# Minibinder design against a Dolosicoccus paucivorans DUF1934 protein

The site on the DUF1934 domain-containing protein from Dolosicoccus paucivorans posed a mixed chemical problem. Its strands and loops presented aromatic and aliphatic side chains alongside charged ones, so a binder had to cover a greasy surface while accommodating polar groups that water would otherwise satisfy.

Target sequence: MKKDHLKIKTKQTIHYFNPTGYELHEEKVDATLIQLKTYTLLRYTNSKEQQISLKWYPNQNEIELKQPNGSFIFRPREITQTTYATPAGVWLLDVETQVVKWQNDDKRVHLTVNYTLSLHGEKLGKYEFTLQYEQ

Starting minibinder, 80 residues: QERSFAELSDEQRKAAREAIRLAINYFIFRPDYTDQLEKKIKEVFKSLGFSGKTIKKLEKMPDAEWLFYAIVIFWEELKK

This is the structural model for those sequences.
């Protein structure tokens, strides 16, 4: 087990469907990096004070992103389901993942996830999450 | 008296679906925007013909819970 503390930069891009809209959220935060045999784990608190846990499974090319209210599983060209908790109830979201790309270039790591979300068959939007850090 | 979903026009149903999609996106990605989201949902409720009295009842709820009530009220009816 290898444990490091470092800065990460995250970016969430959101393209709303009907009406068409666009948002981009960037932040730079402190994170704990833990490298295990079968996955790499990043833990951080985002600017909204949410505790986030992100796992990269290199053999499966899969990302697990845990948030306080739900966990997203990103598997390339697959649809997964997320139970997303709210104070008033639970939603079952369909997560369709187009791309999971983890690039390690010398001292820099760059993750890109492209996906769509749907609820009861209705598309909510198109999304891109990126995460990068230097070791 | 509250308006029923059966009385909504196609244009009103479209506006409600857009509001629900926006609300879900904001709840997931912008929890810090609950005040702005609340205002936008209130404007949609007014455009759909719901009374100010009903809207004021929803305003007394926590932001997350009143977002849920808006989604519950419109989602199942608007999927038809």
């Amino acid at each position: 087990m290898k444990k490091d503390h470092l800065k990460i930069k995250t970016k969430q891009t959101i393209h709303y469907f009907n009406p068409t809209g666009y948002e981009l959220h960037e932040e730079k935060v402190d994170a704990t990096l833990i490298q295990l045999k079968t996955y790499t784990l990043l833990r951080y608190t985002n600017s909204k004070e949410q505790q986030i846990s992100l796992k990269w499974y290199p053999n499966q090319n899969e990302i697990e992103l845990k948030q306080p209210n739900g966990s997203f599983i990103f598997r390339p060209r697959e649809i997964t389901q997320t139970t997303y908790a709210t104070p008033a109830g639970v939603w079952l979201l369909d997560v369709e993942t187009q791309v999971v790309k983890w690039q390690n270039d010398d001292k820099r790591v760059h993750l890109t996830v492209n996906y769509t979300l749907s609820l009861h068959g209705e598309k909510l939007g198109k999304y891109e999450f990126t995460l990068q850090y230097e070791q | 008296q509250e308006r029923s979903f059966a009385e909504l026009s196609d244009e009103q149903r479209k506006a409600a679906r857009e509001a629900i999609r926006l609300a879900i996106n904001y709840f997931i990605f912008r929890p810090d925007y609950t005040d702005q989201l609340e205002k936008k949902i209130k404007e949609v409720f007014k455009s759909l013909g719901f009374s100010g009295k009903t809207i004021k009842k929803l305003e007394k709820m926590p932001d997350a819970e009143w977002l849920f009530y808006a989604i519950v009220i419109f989602w199942e009816e608007l999927k038809k």

All structures and binding effects described here were computational predictions, with no experimental measurements behind them. Each candidate was made from the current lead, meaning the best design so far, and compared with it.

## Helix 1 and its neighbors on the target's strands

Candidate 1 combined R21Q and F29L in binder helix 1, and the predicted effect was strongly negative. Binder R21 had formed a salt bridge with target E122, hydrogen-bonded to the backbone of F17 and N18, and rested against L124. Binder F29 had packed against target Q12, I14, L117 and Y127. The candidate could not be placed reliably on the target, and this pairing did not separate the effects of the two substitutions.

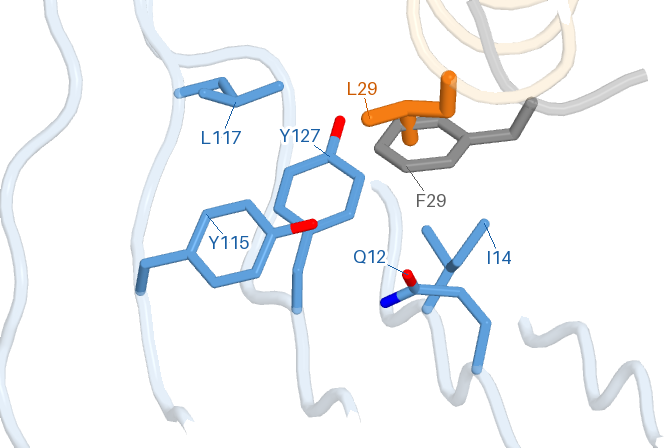
Binder F29L is shown with target Q12, I14, L117 and Y127, with the old side chain gray, the new one orange and the target's residues blue. In every panel, a dashed line is a polar contact in that particular model; some don't hold up in repeat predictions, and the text doesn't count them.

Candidate 2 carried I71Y in helix 4, which left predicted binding essentially unchanged. Binder I71 had only grazed target W91, and the larger tyrosine found no persistent contact. The starting design remained the current lead.

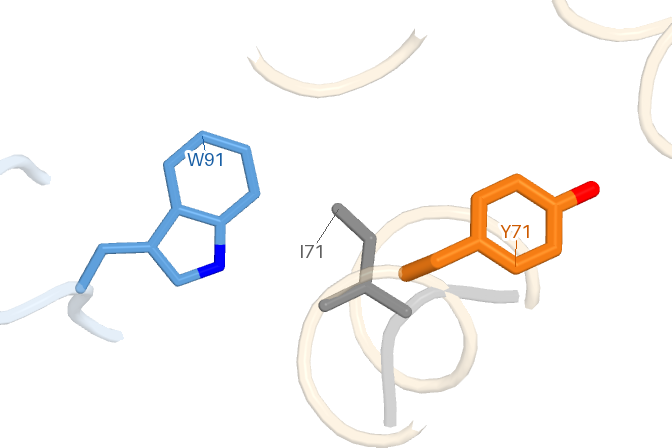
Binder I71Y is shown with target W91.

Candidate 3, with R30N and W75L, was disfavored by the calculation. In the loop after helix 1, binder R30 had formed a salt bridge with target E23 and lain against H25, although it also sat near the like charge of K48. Binder W75, in helix 4, had covered target H120 and E122. The shorter side chains may have failed to reach these partners, but no dependable model of the complex emerged to show this.

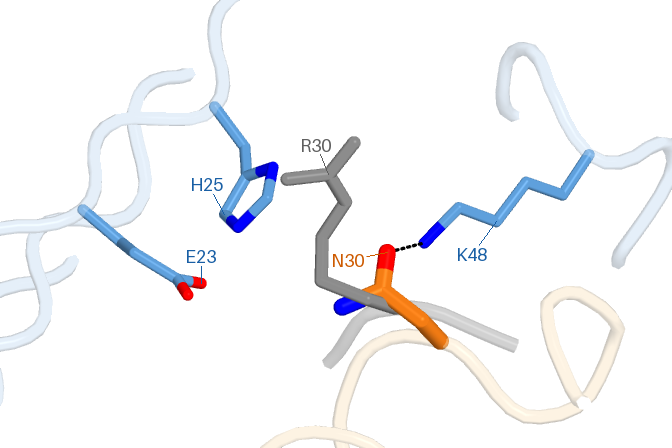
Binder R30N is shown with target E23, H25 and K48.

In candidate 4, I24E was predicted to impair binding severely. Binder I24, in helix 1, had nestled against target W91 and L124. Although the new binding arrangement was uncertain, a likely cause was the cost of stripping water from a carboxylate between two hydrophobic side chains.

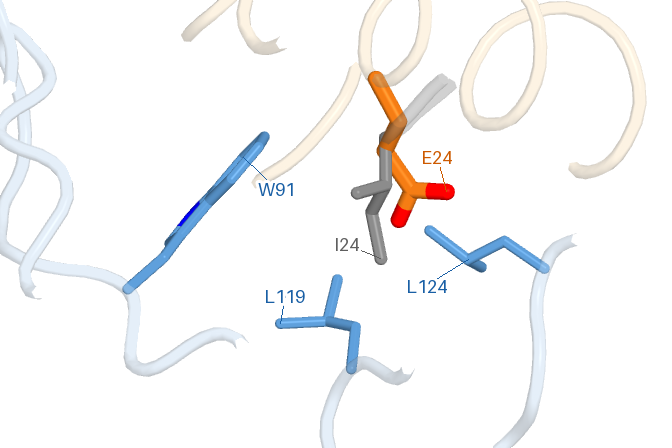
Binder I24E is shown with target W91, L119 and L124.

Candidate 5 tested F29L alone, and its predicted effect was negative. No reliable placement was found. Leucine remained hydrophobic but lacked the broad, flat ring that had spanned target Q12, I14, L117 and Y127, so it probably covered that patch less well. The setback was smaller than when R21Q accompanied it in candidate 1.

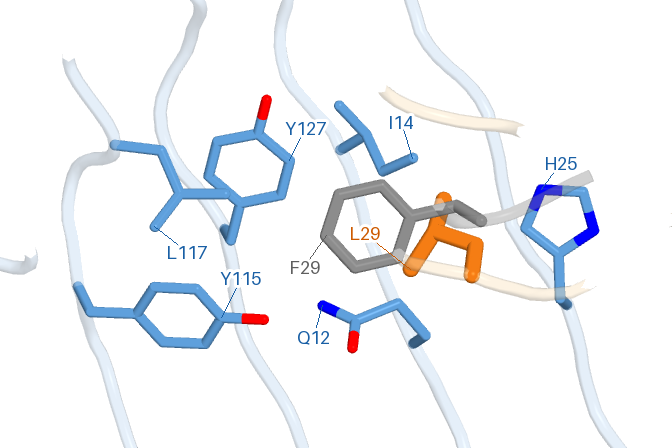
Binder F29L is shown with target Q12, I14, H25, L117 and Y127.

## The loop after helix 1 and the end of helix 4

Candidate 6 paired P31L with K79H and was predicted to improve binding. Binder P31 had only brushed target K48 and Q50, whereas L31 packed against target I14 and H25. At the end of helix 4, binder K79 had lain against target H120 and hydrogen-bonded to its backbone, while H79 made only glancing contact there.

Elsewhere, backbone hydrogen bonds appeared from binder I28 to target Y84 and from binder R30 to target K48, against which R30 now also packed. Binder R30 lost its salt bridge with target E23, and binder N25 and Y26 lost their packing against target Y127 and E23, respectively. Replacing a rigid proline may have let the loop settle more favorably, but neither substitution was tested alone. Both were carried forward in the current lead.

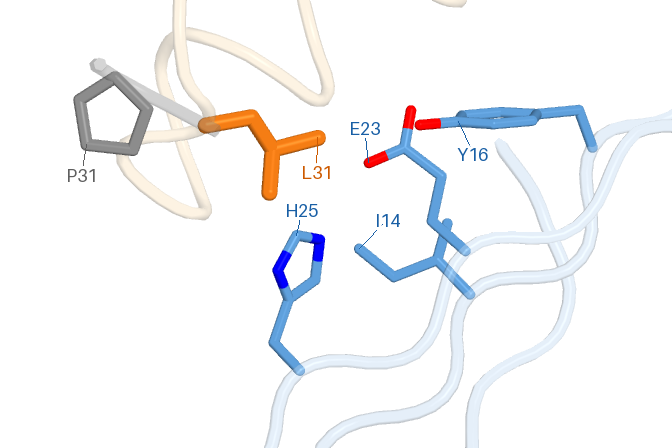
Binder P31L is shown with target I14, Y16, E23 and H25, with the old binder laid onto the new pose.

## The surface around target W91 and its flanks

Candidate 7 introduced I28L in helix 1, with a neutral predicted effect. Leucine kept the packing against target Y84 and W91 but lacked isoleucine's contact with L93 and its backbone hydrogen bond to Y84. The position seemed to tolerate either branched shape, and the substitution was not retained.

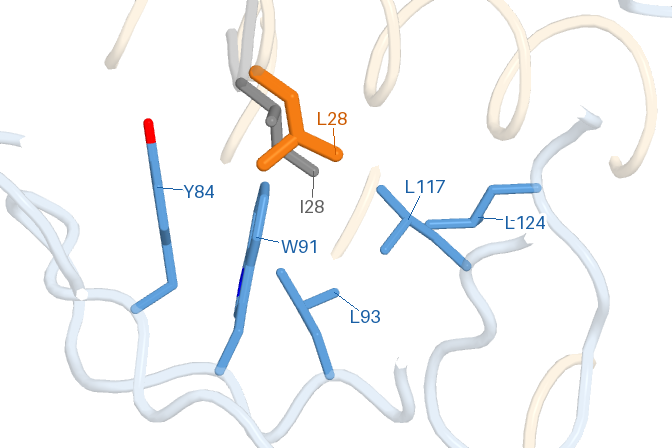
Binder I28L is shown with target Y84, W91 and L93.

The calculation was indifferent to I71V in candidate 8. In the current lead, binder I71 packed against target W91, which the shorter valine scarcely reached. This contact therefore appeared to contribute little, and isoleucine stayed.

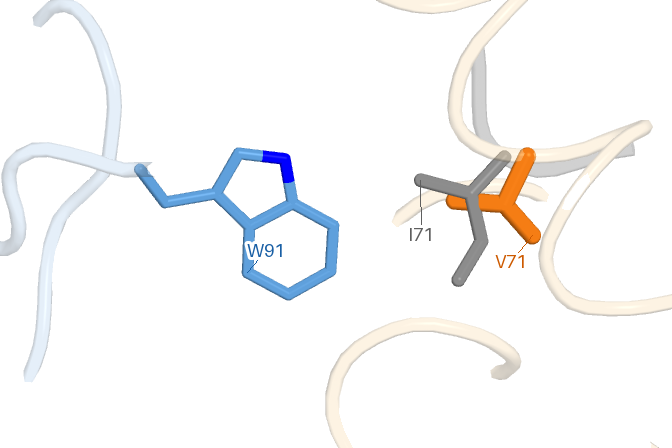
Binder I71V is shown with target W91.

Candidate 9 combined E18Y with I24L and was strongly disfavored by the calculation. Binder E18, in helix 1, had rested on target P19, and binder I24 on target W91 and L124. The new contacts could not be established. Isoleucine branches closer to the backbone than leucine, and that shape may have mattered here, but the bulky tyrosine could also have been responsible.

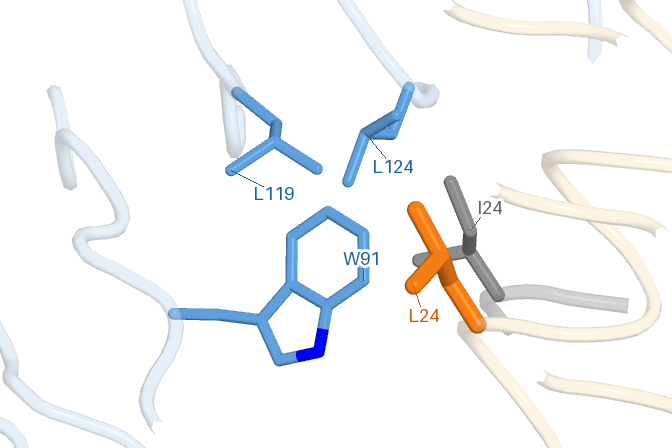
Binder I24L is shown with target W91, L119 and L124.

For candidate 10, carrying D32K and W75E, the predicted effect was large and negative. Binder loop residue D32 had formed a salt bridge with target K48, and binder W75 had packed against target L119 and H120. One substitution could have turned attraction into repulsion, while the other replaced a broad ring with an acid near target E122. With no trustworthy model of the complex, either or both remained plausible causes.

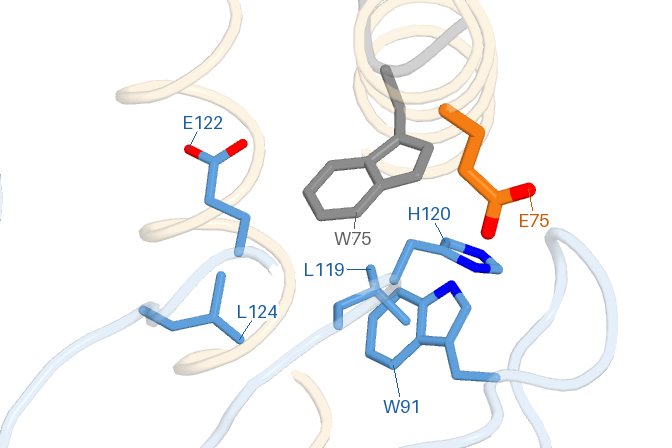
Binder W75E is shown with target L119, H120 and E122.

## Helix 1 from target Y127 to the Y16 loop

Candidate 11 made the single substitution F29S, which was predicted to impair binding greatly. Its position on the target was unresolved. A small, polar serine presumably left bare much of the surface that phenylalanine had covered on target Q12, I14, L117 and Y127.

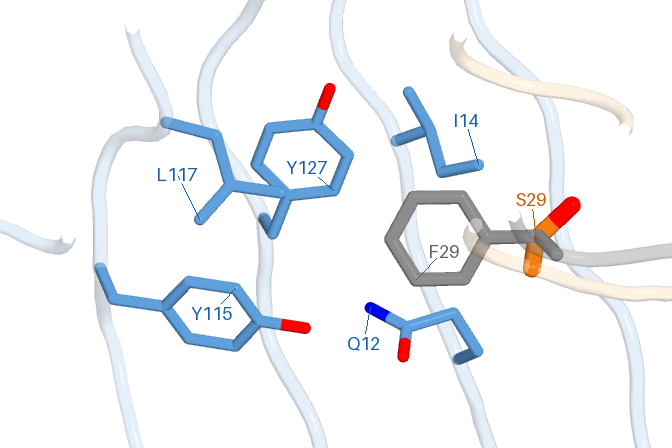
Binder F29S is shown with target Q12, I14, Y115, L117 and Y127.

R17H and E18F, together in candidate 12, made no appreciable difference to predicted binding. Binder H17 replaced arginine's salt bridge to target E122 with a hydrogen bond and packing. Binder F18 kept the contact with target P19 and added Y16. Binder N25 and Y26 regained their packing against target Y127 and E23, while binder R30 lost its backbone hydrogen bond to target K48 and binder L31 lost target I14. Gains and losses may have canceled, and neither substitution was kept. Tolerance of a ring at position 18 cast more suspicion on I24L in candidate 9, without proving the case.

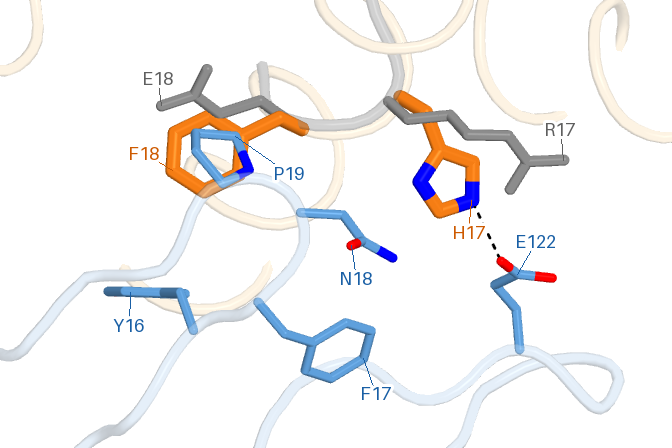
Binder E18F and R17H are shown with target Y16, F17, N18, P19 and E122.

Candidate 13 carried R21Q alone, and the predicted effect was strongly positive. Glutamine gave up arginine's salt bridge with target E122 and its hydrogen bond to the N18 backbone. It kept the bond to the F17 backbone and the packing against L124, and added packing against Y16. Binder Y26 and R30 also gained contacts with target E23 and Q50, respectively, while binder L31 lost target I14.

A neutral amide may have suited the space between target Y16 and L124 because it could bond to the backbone without partly burying a charge. This candidate became the current lead. R21Q had shown no such benefit alongside F29L in the starting design, so its value apparently depended on the surrounding sequence.

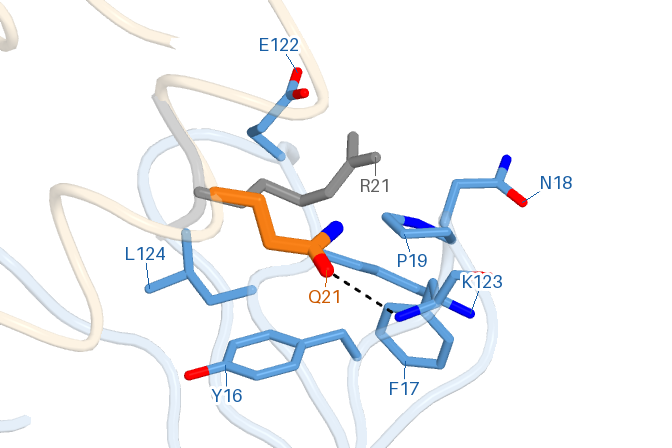
Binder R21Q is shown with target Y16, F17, N18, E122 and L124.

## Target Y84 and the K48 edge

Candidate 14, with I20L and I28L in helix 1, was favored by the calculation. Neither isoleucine nor leucine at binder position 20 made a lasting contact with the target. Binder L28 retained the backbone hydrogen bond to target Y84 and the packing against Y84 and W91, but lost L93. These contacts did not explain the gain. I28L had been neutral in an earlier background and I20L was never tested alone, so the credit stayed with the pair, and both entered the current lead.

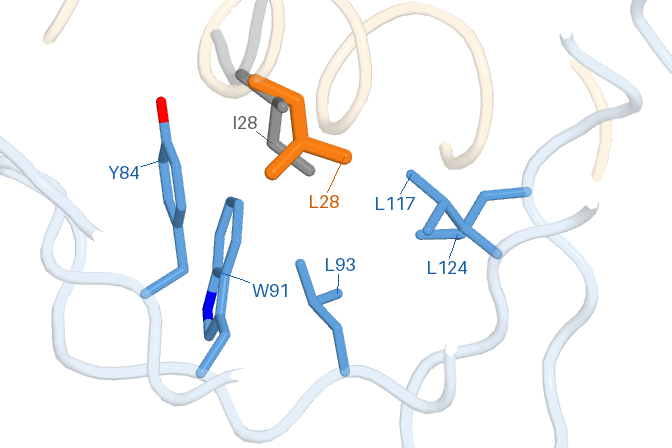
Binder I28L is shown with target Y84, W91, L93, L117 and L124.

Candidate 15 combined L22I and R30L, and predicted binding was sharply impaired. Binder L22 had packed against target Y16, while binder R30 had lain along target K48 and Q50 and made a backbone hydrogen bond to K48. No convincing complex was obtained. Isoleucine might have fitted helix 1 less well, or leucine might have been a poor match for this polar edge, but the effects could not be separated.

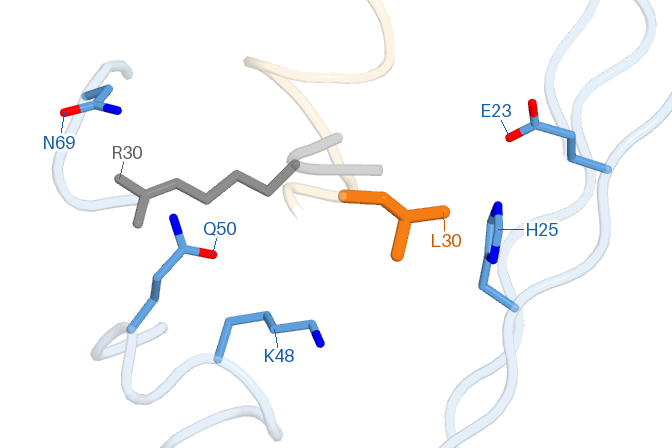
Binder R30L is shown with target E23, H25, K48 and Q50.

## Contacts beside target L124 and Y127

In candidate 16, Q21E was heavily disfavored by the calculation. Glutamate nevertheless kept the packing against target Y16 and L124 and the hydrogen bond to the F17 backbone. It even added packing against F17 and a hydrogen bond to the N18 backbone, so the contacts alone did not explain the loss. Because glutamate and glutamine are nearly the same size, charge was the likely cause, through partial burial or repulsion from target E122.

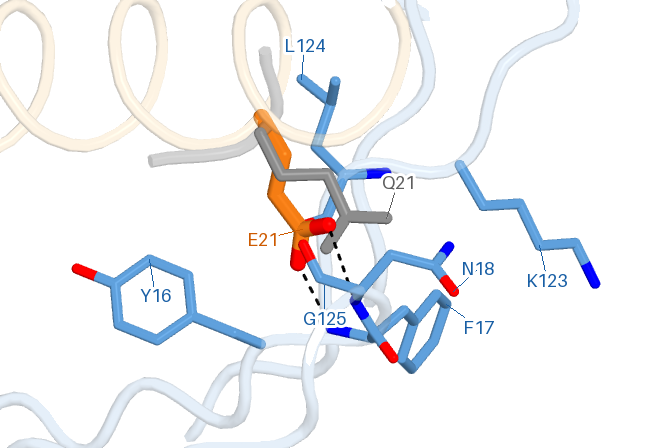
Binder Q21E is shown with target Y16, F17, N18 and L124.

Candidate 17 introduced F29W, with a strongly negative predicted effect. Phenylalanine had fitted against target Q12, I14, L117 and Y127, whereas the tryptophan variant had no well-defined placement. The larger ring system may have crowded the patch. Together with the leucine and serine results, this suggested a need for phenylalanine's particular size and shape.

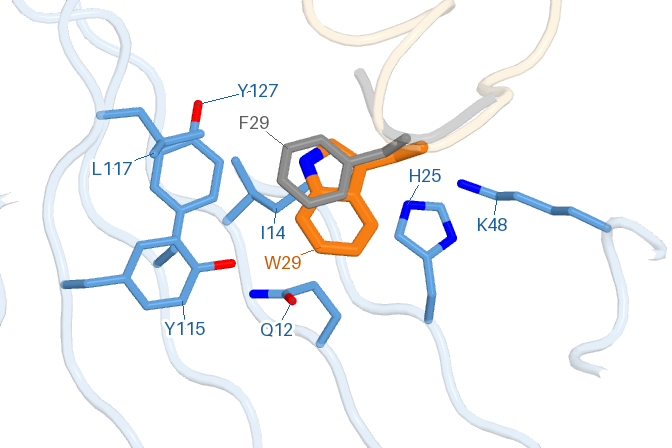
Binder F29W is shown with target Q12, I14, H25, L117 and Y127.

## The whole interface

The best design overall was candidate 14, which carried I20L, R21Q, I28L, P31L and K79H. It was predicted to bind far better than the starting design, and its interface was modelled with confidence.

Final sequence: QERSFAELSDEQRKAAREALQLAINYFLFRLDYTDQLEKKIKEVFKSLGFSGKTIKKLEKMPDAEWLFYAIVIFWEELHK

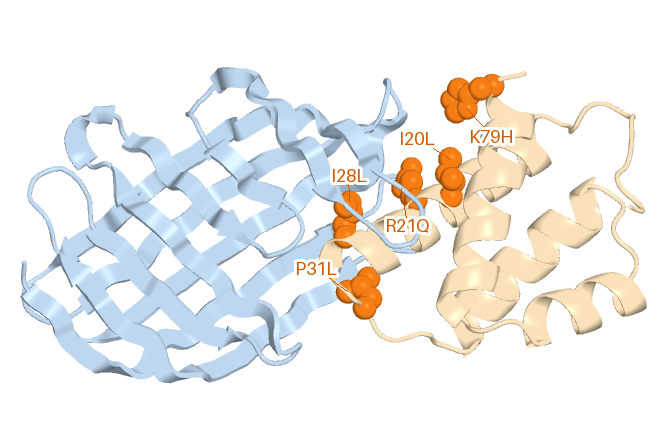
The whole final complex is shown with the target pale blue, the binder pale orange and the side chains that differ from the start as orange spheres.

The predictions favored an interface carried by binder helix 1. Its hydrophobic face placed F29 against target Q12, I14, L117 and Y127, I24 against target W91 and L124, and F27 and L28 around target W91. Phenylalanine was preferred at position 29 and isoleucine remained the best-supported choice at 24, while 28 accepted either leucine or isoleucine. Neutral amides supplied hydrogen bonds, from binder Q21 to the target F17 backbone and from the unvaried binder N25 to target Y127 and the L124 backbone.

Around that core, the favored design had binder R30 and D32 beside target K48, binder L31 on target H25, and binder W75 and H79 near target E122, although the evidence for these positions came only from paired substitutions. Binder position 71 was permissive, and positions 17 and 18 tolerated histidine and phenylalanine together. The predictions argued against a smaller or larger side chain at 29, an acid at 24, and a charge at 21, especially a negative one. They also gave no reason to assume that an extra contact or salt bridge would improve a design.